A tyrosine surrounded by lysines marked the helical site on this target, the J domain of the uncharacterized Schizosaccharomyces pombe protein C63.13. All structures and binding effects described here were computed, and none was measured.

Target: DYYAILNITPKASAEEIKYAYKKAALETHPDRVSPSARARATEQFQLVNEAYYVLSDNSRRAQYDRES

Starting antibody Fv: VH: QVQLVQSGAEVKKPGSSVKVSCKASGYTFSSYDLEWVRQAPGQGLEWMGIILLRENLIDYNQRFKGRVTITADESTSTAYMELSSLRSEDTAVYYCARIIGPFDDGLGLWGQGTLVTVSS VL: DIVMTQTPLSLSVTPGQPASISCRSSQSLLMFNGTSSLHWYLQKPGQSPQLLIYEVSKRASGVPDRFSGSGSGTDFTLKISRVEAEDVGVYYCMQTAQFPYTFGQGTKLEIK

Predicted structure:
Amino acid sequence: DYYAILNITPKASAEEIKYAYKKAALETHPDRVSPSARARATEQFQLVNEAYYVLSDNSRRAQYDRES
Amino acid sequence: QVQLVQSGAEVKKPGSSVKVSCKASGYTFSSYDLEWVRQAPGQGLEWMGIILLRENLIDYNQRFKGRVTITADESTSTAYMELSSLRSEDTAVYYCARIIGPFDDGLGLWGQGTLVTVSS
Amino acid sequence: DIVMTQTPLSLSVTPGQPASISCRSSQSLLMFNGTSSLHWYLQKPGQSPQLLIYEVSKRASGVPDRFSGSGSGTDFTLKISRVEAEDVGVYYCMQTAQFPYTFGQGTKLEIK
Repeated sequence: DYYAILNITPKASAEEIKYAYKKAALETHPDRVSPSARARATEQFQLVNEAYYVLSDNSRRAQYDRES
Repeated sequence: QVQLVQSGAEVKKPGSSVKVSCKASGYTFSSYDLEWVRQAPGQGLEWMGIILLRENLIDYNQRFKGRVTITADESTSTAYMELSSLRSEDTAVYYCARIIGPFDDGLGLWGQGTLVTVSS
Repeated sequence: DIVMTQTPLSLSVTPGQPASISCRSSQSLLMFNGTSSLHWYLQKPGQSPQLLIYEVSKRASGVPDRFSGSGSGTDFTLKISRVEAEDVGVYYCMQTAQFPYTFGQGTKLEIK
């Protein structure tokens, strides 16, 4: 669930999605965590990027919402 | 009046620390990200770090290698930047700046700057 | 880190004439939503920087419409359609596509 990955609701505005990405990218970026946590952070960062790719575009978001 | 007012100029010796304050007024302090930028004499702008006040999340430019600490006191609407282990190359004007809107990234409001001089 | 390269580093302009400043990034600033995280500032002599343009082309409040921004991805331009004496100072581009945020080295604009 992409909304859960970004910690927002399906009613989030485009601006809220953008800001949620900024927050999530900070929390999960592999360069910002200890070396022992880097593999986990990389996986989470990839999920965050995937969620933002889908939710930040009106067309991709609408398709996602229909299939969910 | 919406403004950021910084503490006054400081003269420091190498190896010491400096803590610059940035007091916000005229807007809801906790609703906007706040960033620190410095400028050495005759040089360009260098990004030091950010605090996402809504989230209490902080990020630093890693070139400072843990020498910078950003904090905030919401009860006084004041942010702080502390730079430790000062070197002569840390001589610069230090600015605090706020994003233009709650969801934007451009820095629309700037403090007046604080000159920190590190004499060797 | 994303390196921002401005050209020219200095320019001298006759009042009333246009000016153009280029900013290039070492990596794309294009966000997944199709916008680019590139902003322009002017630092007038003796002053703090002030925001001119954010998100490539949006003018900040109070900025005259003779200032415009364009570009996408890695290549961005700030244009001043008719330079005035008050436009003197150093112009900086800034990327906010990824941490750490970075600035271009600055372009000094003078009146000749």

Binder residues carry VH or VL and are numbered sequentially along each chain; all others belong to the target. At the start, VH loops gathered around Tyr19, while binder carboxylates paired with Lys18, Lys22, Lys23 and Arg32.

## Mutant 1: VH 52

Phenylalanine in place of VH Leu52 pushed predicted binding sharply downward. The leucine, in CDR-H2, had nestled among Tyr19, Lys23 and Leu26. The mutant could not be placed reliably, suggesting too little room for a rigid ring.

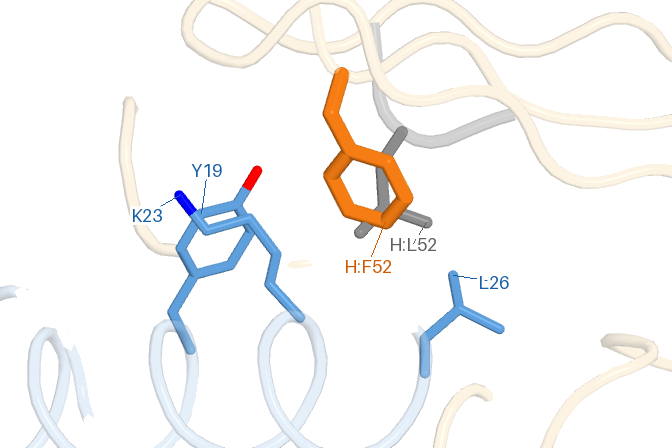
Phenylalanine (orange) in place of VH Leu52 (gray), with target Tyr19, Lys23 and Leu26 in blue. Dashes in these pictures mark polar contacts in a single prediction; the text counts only contacts that most of the models share.

## Mutant 2: VH 57, VL 33

The mutant with isoleucine in place of VH Leu57 and aspartate in place of VL Asn33 was predicted to outperform the starting design, and became the current lead. Isoleucine kept Lys23 and Glu27 and added nonpolar contact with Leu26, while the CDR-L1 aspartate stayed against Ser56. The added packing may have helped, though neither substitution was isolated and VH Phe103 lost its backbone hydrogen bond to Lys18.

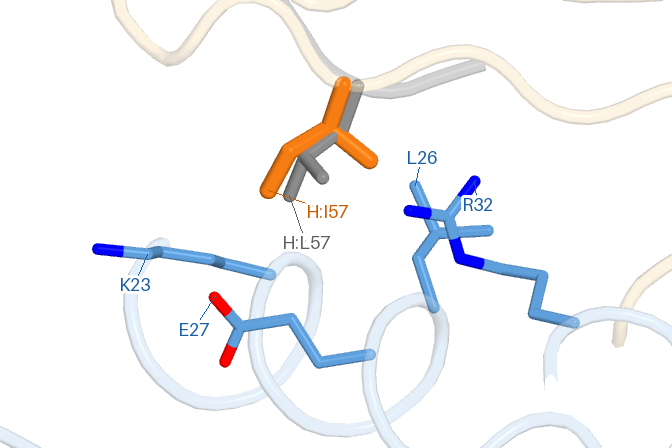
Isoleucine in place of VH Leu57, with Lys23, Leu26, Glu27 and Arg32.

## Mutant 3: VH 54 and 55

Leucine in place of VH Arg54 and valine in place of VH Glu55 registered a large computed regression. Arginine had hydrogen-bonded to Tyr19, and glutamate had formed a salt bridge with Lys23. Hydrocarbon side chains could supply neither interaction, and no dependable complex emerged.

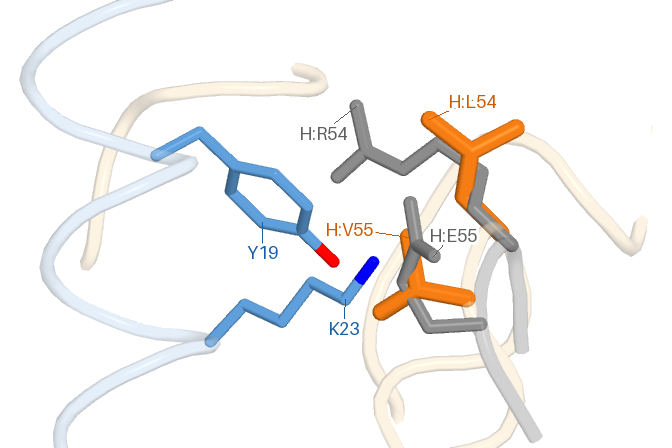
Leucine and valine in place of VH Arg54 and Glu55, overlaid on the earlier pose beside Tyr19 and Lys23.

## Mutant 4: VH 52 and 54

With tryptophan in place of VH Leu52 and phenylalanine in place of VH Arg54, the modelled binder appeared to bind far less tightly. Both original residues had touched Tyr19. Two rings may have crowded it, but the mutant's placement was uncertain.

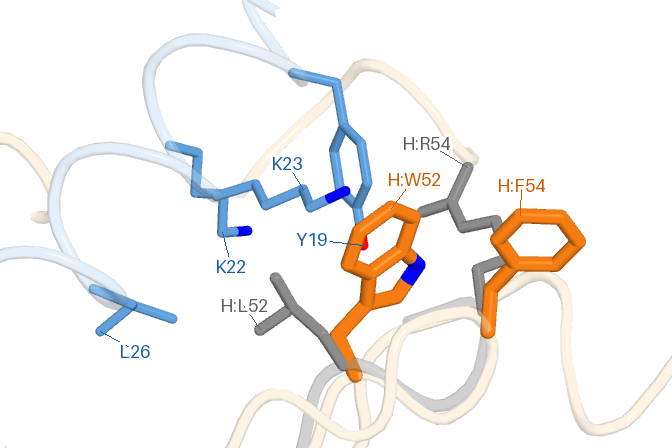
Tryptophan and phenylalanine in place of VH Leu52 and Arg54, overlaid on the earlier pose near Tyr19 and Leu26.

## Mutant 5: VH 52 and 57

Methionine in place of VH Leu52 and leucine in place of VH Ile57 drove predicted binding steeply downward. Methionine only grazed Tyr19 and Leu26, and neither new residue held Lys23. A flexible, unbranched chain probably filled the hollow at VH 52 poorly, although the two effects were not separated.

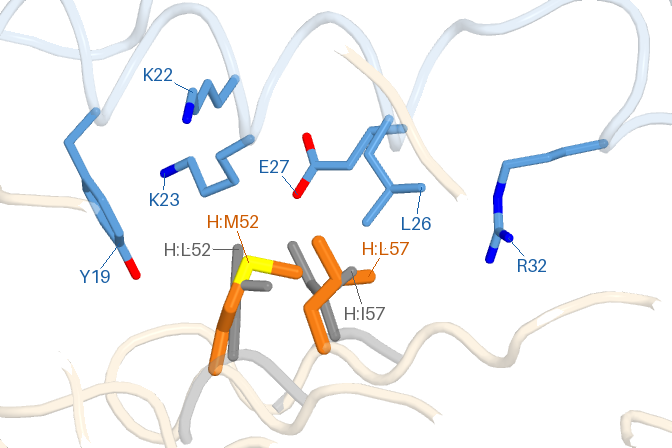
Methionine and leucine in place of VH Leu52 and Ile57, with Tyr19, Lys23, Leu26 and Glu27.

## Mutant 6: VH 54, VL 33

The mutant with tyrosine in place of VH Arg54 and glycine in place of VL Asp33 performed far worse than the current lead in prediction. It gave up the arginine bonded to Tyr19 and the side chain against Ser56. Without a trustworthy structure, the cause remained open.

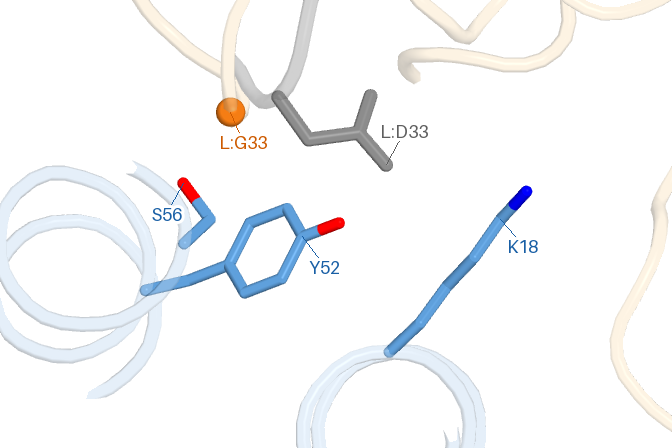
Glycine in place of VL Asp33, with Lys18, Tyr52 and Ser56.

## Mutant 7: VH 54 and 57

Lysine in place of VH Arg54 and tyrosine in place of VH Ile57 brought a computed regression. Lysine touched Tyr19 without arginine's hydrogen bond, and tyrosine retained only Glu27. The binder shifted, breaking the salt bridge from VH Asp33 to Lys22.

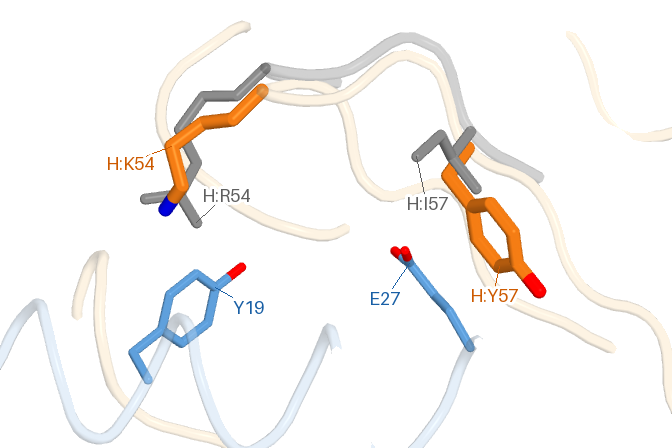
Lysine and tyrosine in place of VH Arg54 and Ile57 near Tyr19 and Glu27, with the old binder overlaid on the new pose.

## Mutant 8: VH 59, VL 99

With glutamate in place of VH Asp59 and proline in place of VL Phe99, predicted binding was weaker. Glutamate kept Leu26 and gained a salt bridge with Arg32. Proline, in CDR-L3, also kept Leu26 but traded Lys22 for His29. The lost aromatic packing may have outweighed the new polar contacts.

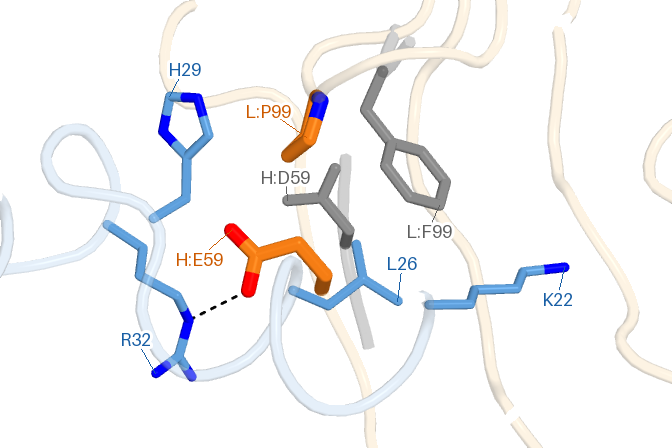
Glutamate and proline in place of VH Asp59 and VL Phe99, with Lys22, Leu26, His29 and Arg32.

## Mutant 9: VH 59

Phenylalanine in place of VH Asp59 sent predicted binding sharply downward. Aspartate had rested on Leu26, whereas the ring met Glu27 in a shifted complex. The shift probably did the damage, parting VH Leu52 from Tyr19 and Leu26 and undoing the charge pair between VH Asp33 and Lys22.

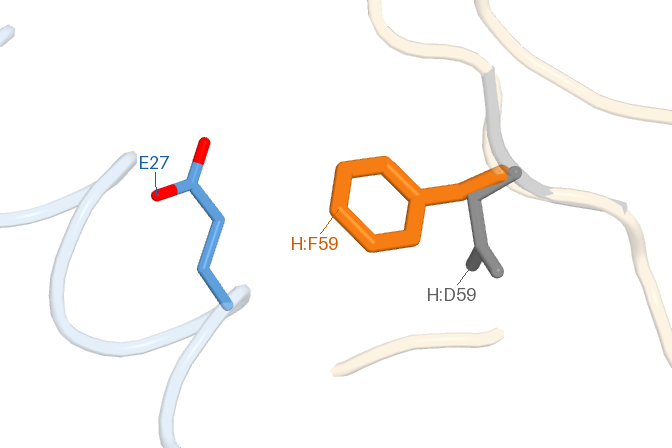
Phenylalanine in place of VH Asp59 near Glu27, with the old binder overlaid on the new pose.

## Mutant 10: VH 55

The mutant with aspartate in place of VH Glu55 performed better in prediction and became the current lead. The shorter acid preserved the Lys23 salt bridge while adding packing and a hydrogen bond to Tyr19, contacts that VH Asp33 relinquished. Its reach seemed to suit both partners at once. VH Phe103 also regained its bond to Lys18.

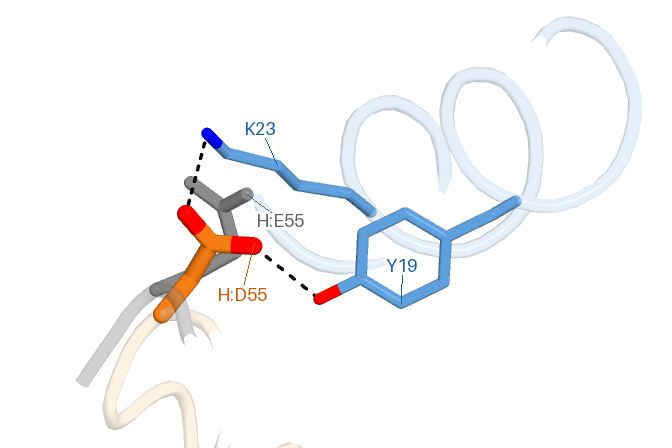
Aspartate in place of VH Glu55, with Tyr19 and Lys23.

## Mutant 11: VH 58 and 59

Glutamate in place of VH Ile58 and phenylalanine in place of VH Asp59 registered a computed improvement, and both were carried forward. Isoleucine had only brushed Arg32; glutamate made a backbone hydrogen bond to it. Phenylalanine surrendered the Arg32 salt bridge that aspartate held in the current lead, but spread across Leu26, His29 and Asp31. Since the same ring had fared badly in mutant 9, its fit probably depended on VH Glu58, VH Asp55 or both.

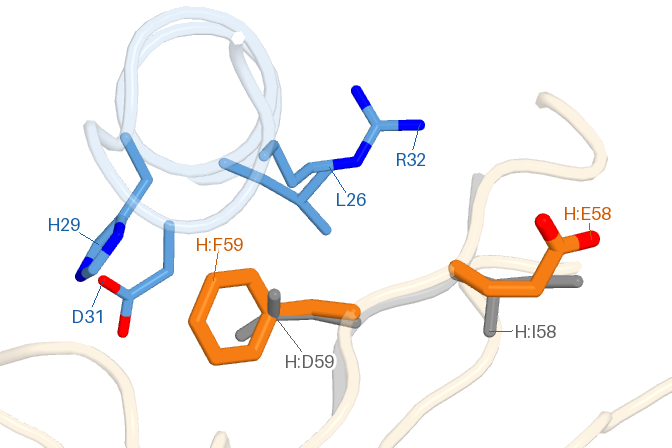
Glutamate and phenylalanine in place of VH Ile58 and Asp59, with Leu26, His29, Asp31 and Arg32.

## Mutant 12: VH 50, VL 33

With glutamate in place of VH Ile50 and phenylalanine in place of VL Asp33, the modelled binder appeared to bind far less tightly. Isoleucine had skimmed Lys22 and Leu26, and aspartate had touched Ser56. A buried charge or an awkward ring could have been responsible, but no reliable arrangement was found.

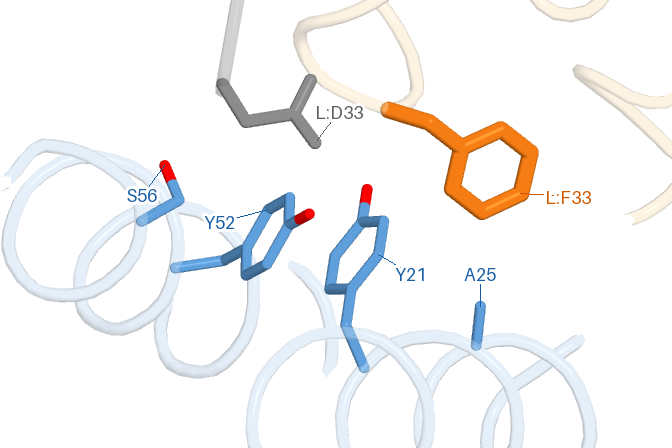
Phenylalanine in place of VL Asp33, overlaid on the earlier pose near Tyr21, Tyr52 and Ser56.

## Mutant 13: VH 55

Isoleucine in place of VH Asp55 pushed predicted binding far downward. The bonds to Tyr19 and Lys23 vanished, and the binder settled differently, with isoleucine against Asn7. This single substitution suggested that the carboxylate helped fix the binder's orientation.

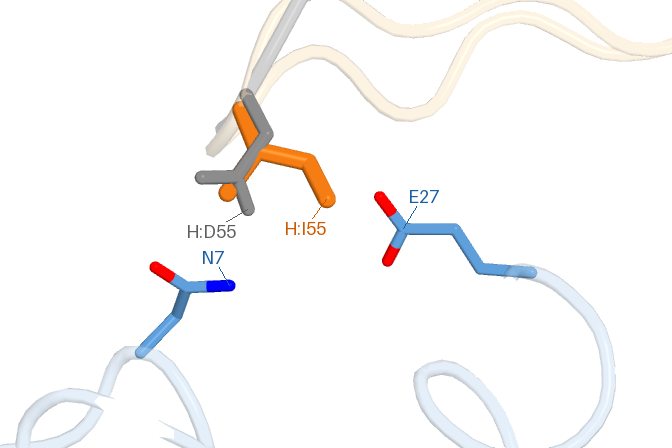
Isoleucine in place of VH Asp55 near Asn7 and Glu27, with the old binder overlaid on the new pose.

## Mutant 14: VH 55, VL 99

The mutant with leucine in place of VH Asp55 and tyrosine in place of VL Phe99 was predicted to perform far worse than the current lead. In a rearranged complex, leucine left Tyr19 and Lys23 for Asn7. Tyrosine kept Leu26, lost Lys22 and moved its backbone hydrogen bond from His29 to Arg32. Losing the acid could alone have accounted for the decline.

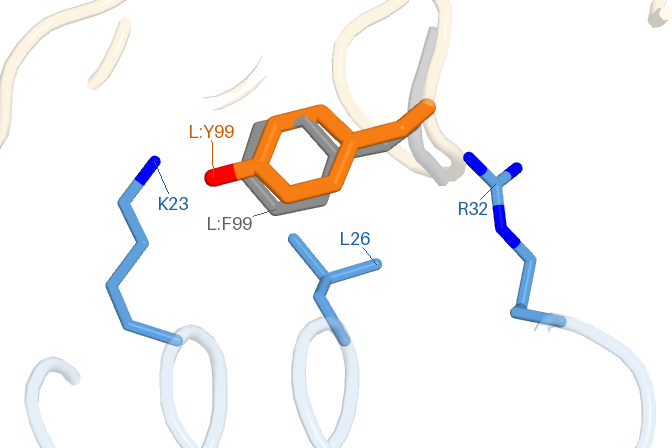
Tyrosine in place of VL Phe99 near Lys23, Leu26 and Arg32, with the old binder overlaid on the new pose.

## Mutant 15: VH 55 and 58

Isoleucine in place of VH Asp55 and methionine in place of VH Glu58 brought a large computed regression. Isoleucine again lay against Asn7 in an altered orientation. Methionine offered no rescue, losing the bond to Arg32 and finding no lasting partner.

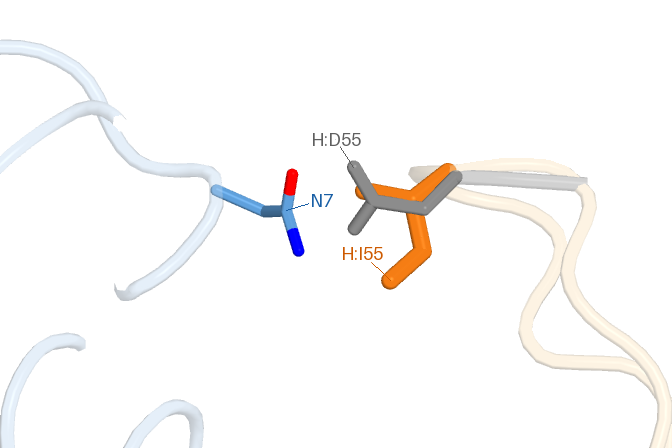
Isoleucine in place of VH Asp55 near Asn7, with the old binder overlaid on the new pose.

## Mutant 16: VH 50

With phenylalanine in place of VH Ile50, the binder was expected to bind less tightly. The ring pressed on Lys22 and Leu26, which isoleucine had scarcely reached. Its bulk apparently came at its neighbours' expense, as VH Leu52 lost Lys23 and VL Phe99 lost Lys22.

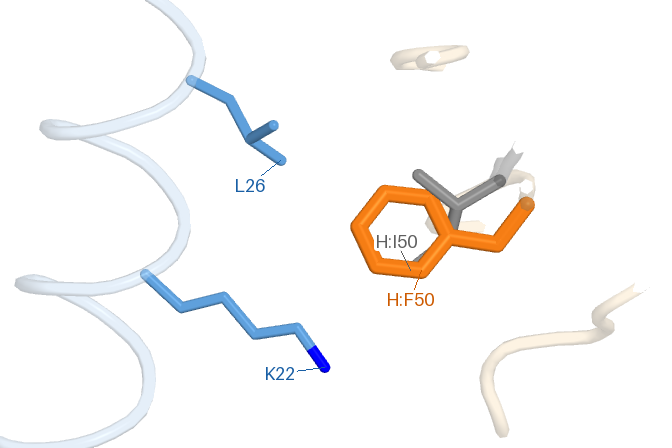
Phenylalanine in place of VH Ile50, with Lys22 and Leu26.

## Mutant 17: VH 33

Leucine in place of VH Asp33 drove predicted binding steeply downward. This CDR-H1 position still touched Lys22, but its salt bridge was gone, and VL Phe99 lost its hold on Lys22 and His29. Similar shape was apparently no substitute for complementary charge.

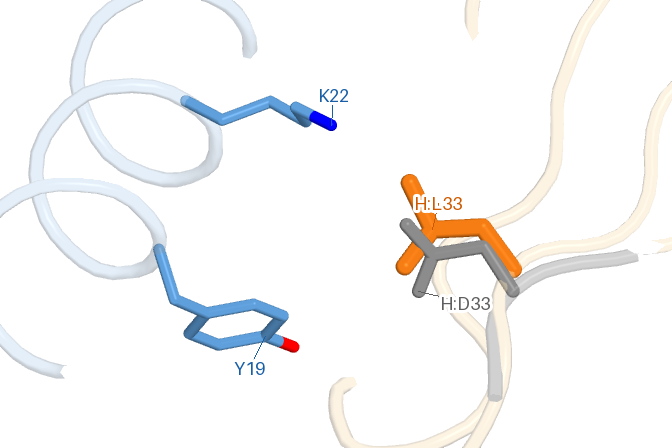
Leucine in place of VH Asp33, with Tyr19 and Lys22.

## Mutant 18: VL 33

The mutant with tyrosine in place of VL Asp33 performed worse than the current lead in prediction. Contact with Ser56 persisted, but neighbouring VL Phe32 lost Tyr53 and its backbone hydrogen bond to Arg60 while gaining Tyr21. The larger side chain may have displaced the loop.

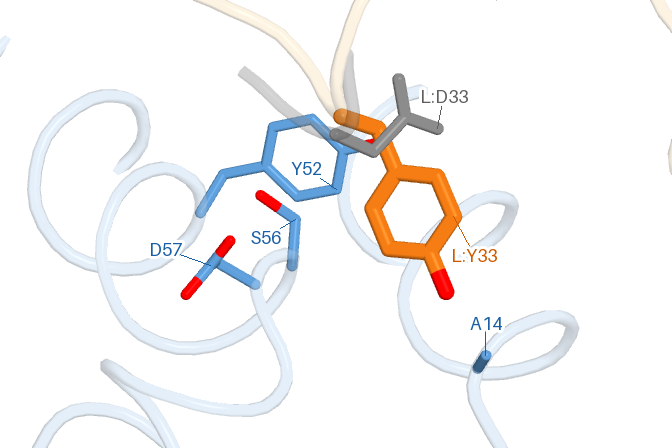
Tyrosine in place of VL Asp33, with Tyr52, Ser56 and Asp57.

## What the target favored

The best design was mutant 11, predicted to bind far better than the start through a confidently modelled interface. Its substitutions were VH Asp55, VH Ile57, VH Glu58, VH Phe59 and VL Asp33.

Final design: VH: QVQLVQSGAEVKKPGSSVKVSCKASGYTFSSYDLEWVRQAPGQGLEWMGIILLRDNIEFYNQRFKGRVTITADESTSTAYMELSSLRSEDTAVYYCARIIGPFDDGLGLWGQGTLVTVSS VL: DIVMTQTPLSLSVTPGQPASISCRSSQSLLMFDGTSSLHWYLQKPGQSPQLLIYEVSKRASGVPDRFSGSGSGTDFTLKISRVEAEDVGVYYCMQTAQFPYTFGQGTKLEIK

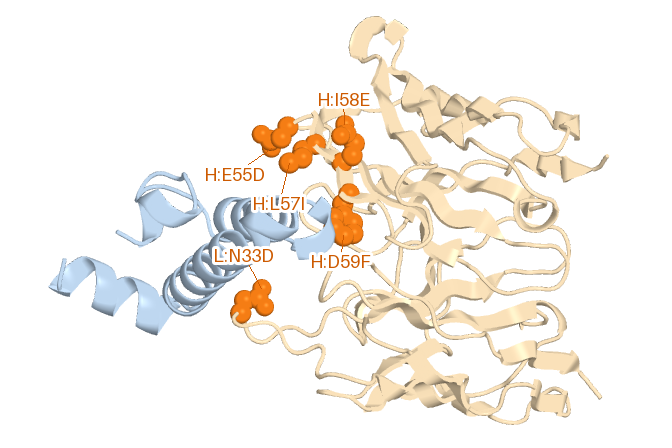
The final complex, with the target pale blue, the binder pale orange and the substituted side chains as orange spheres.

The predictions favored acids facing the target's lysines: VH Asp33 and VH Asp105 at Lys22, VL Glu55 at Lys18, and the short VH Asp55 spanning Lys23 and Tyr19. Beside them, the preferred design packed branched aliphatic residues at VH 52 and 57 against Leu26. It kept VH Arg54 on Tyr19, although that arginine was never replaced alone. Phenylalanines at VH 103, VL 32 and VL 99 supplied broad packing, while one at VH 59 was favored only alongside VH Asp55 and VH Glu58.

The predictions argued against hydrophobic replacements for the acids at VH 33 and 55, and against aromatic rings at VH 50, VH 52 and VL 33. A new contact tended to be a poor bargain when it dislodged neighbours from Tyr19 and its lysines.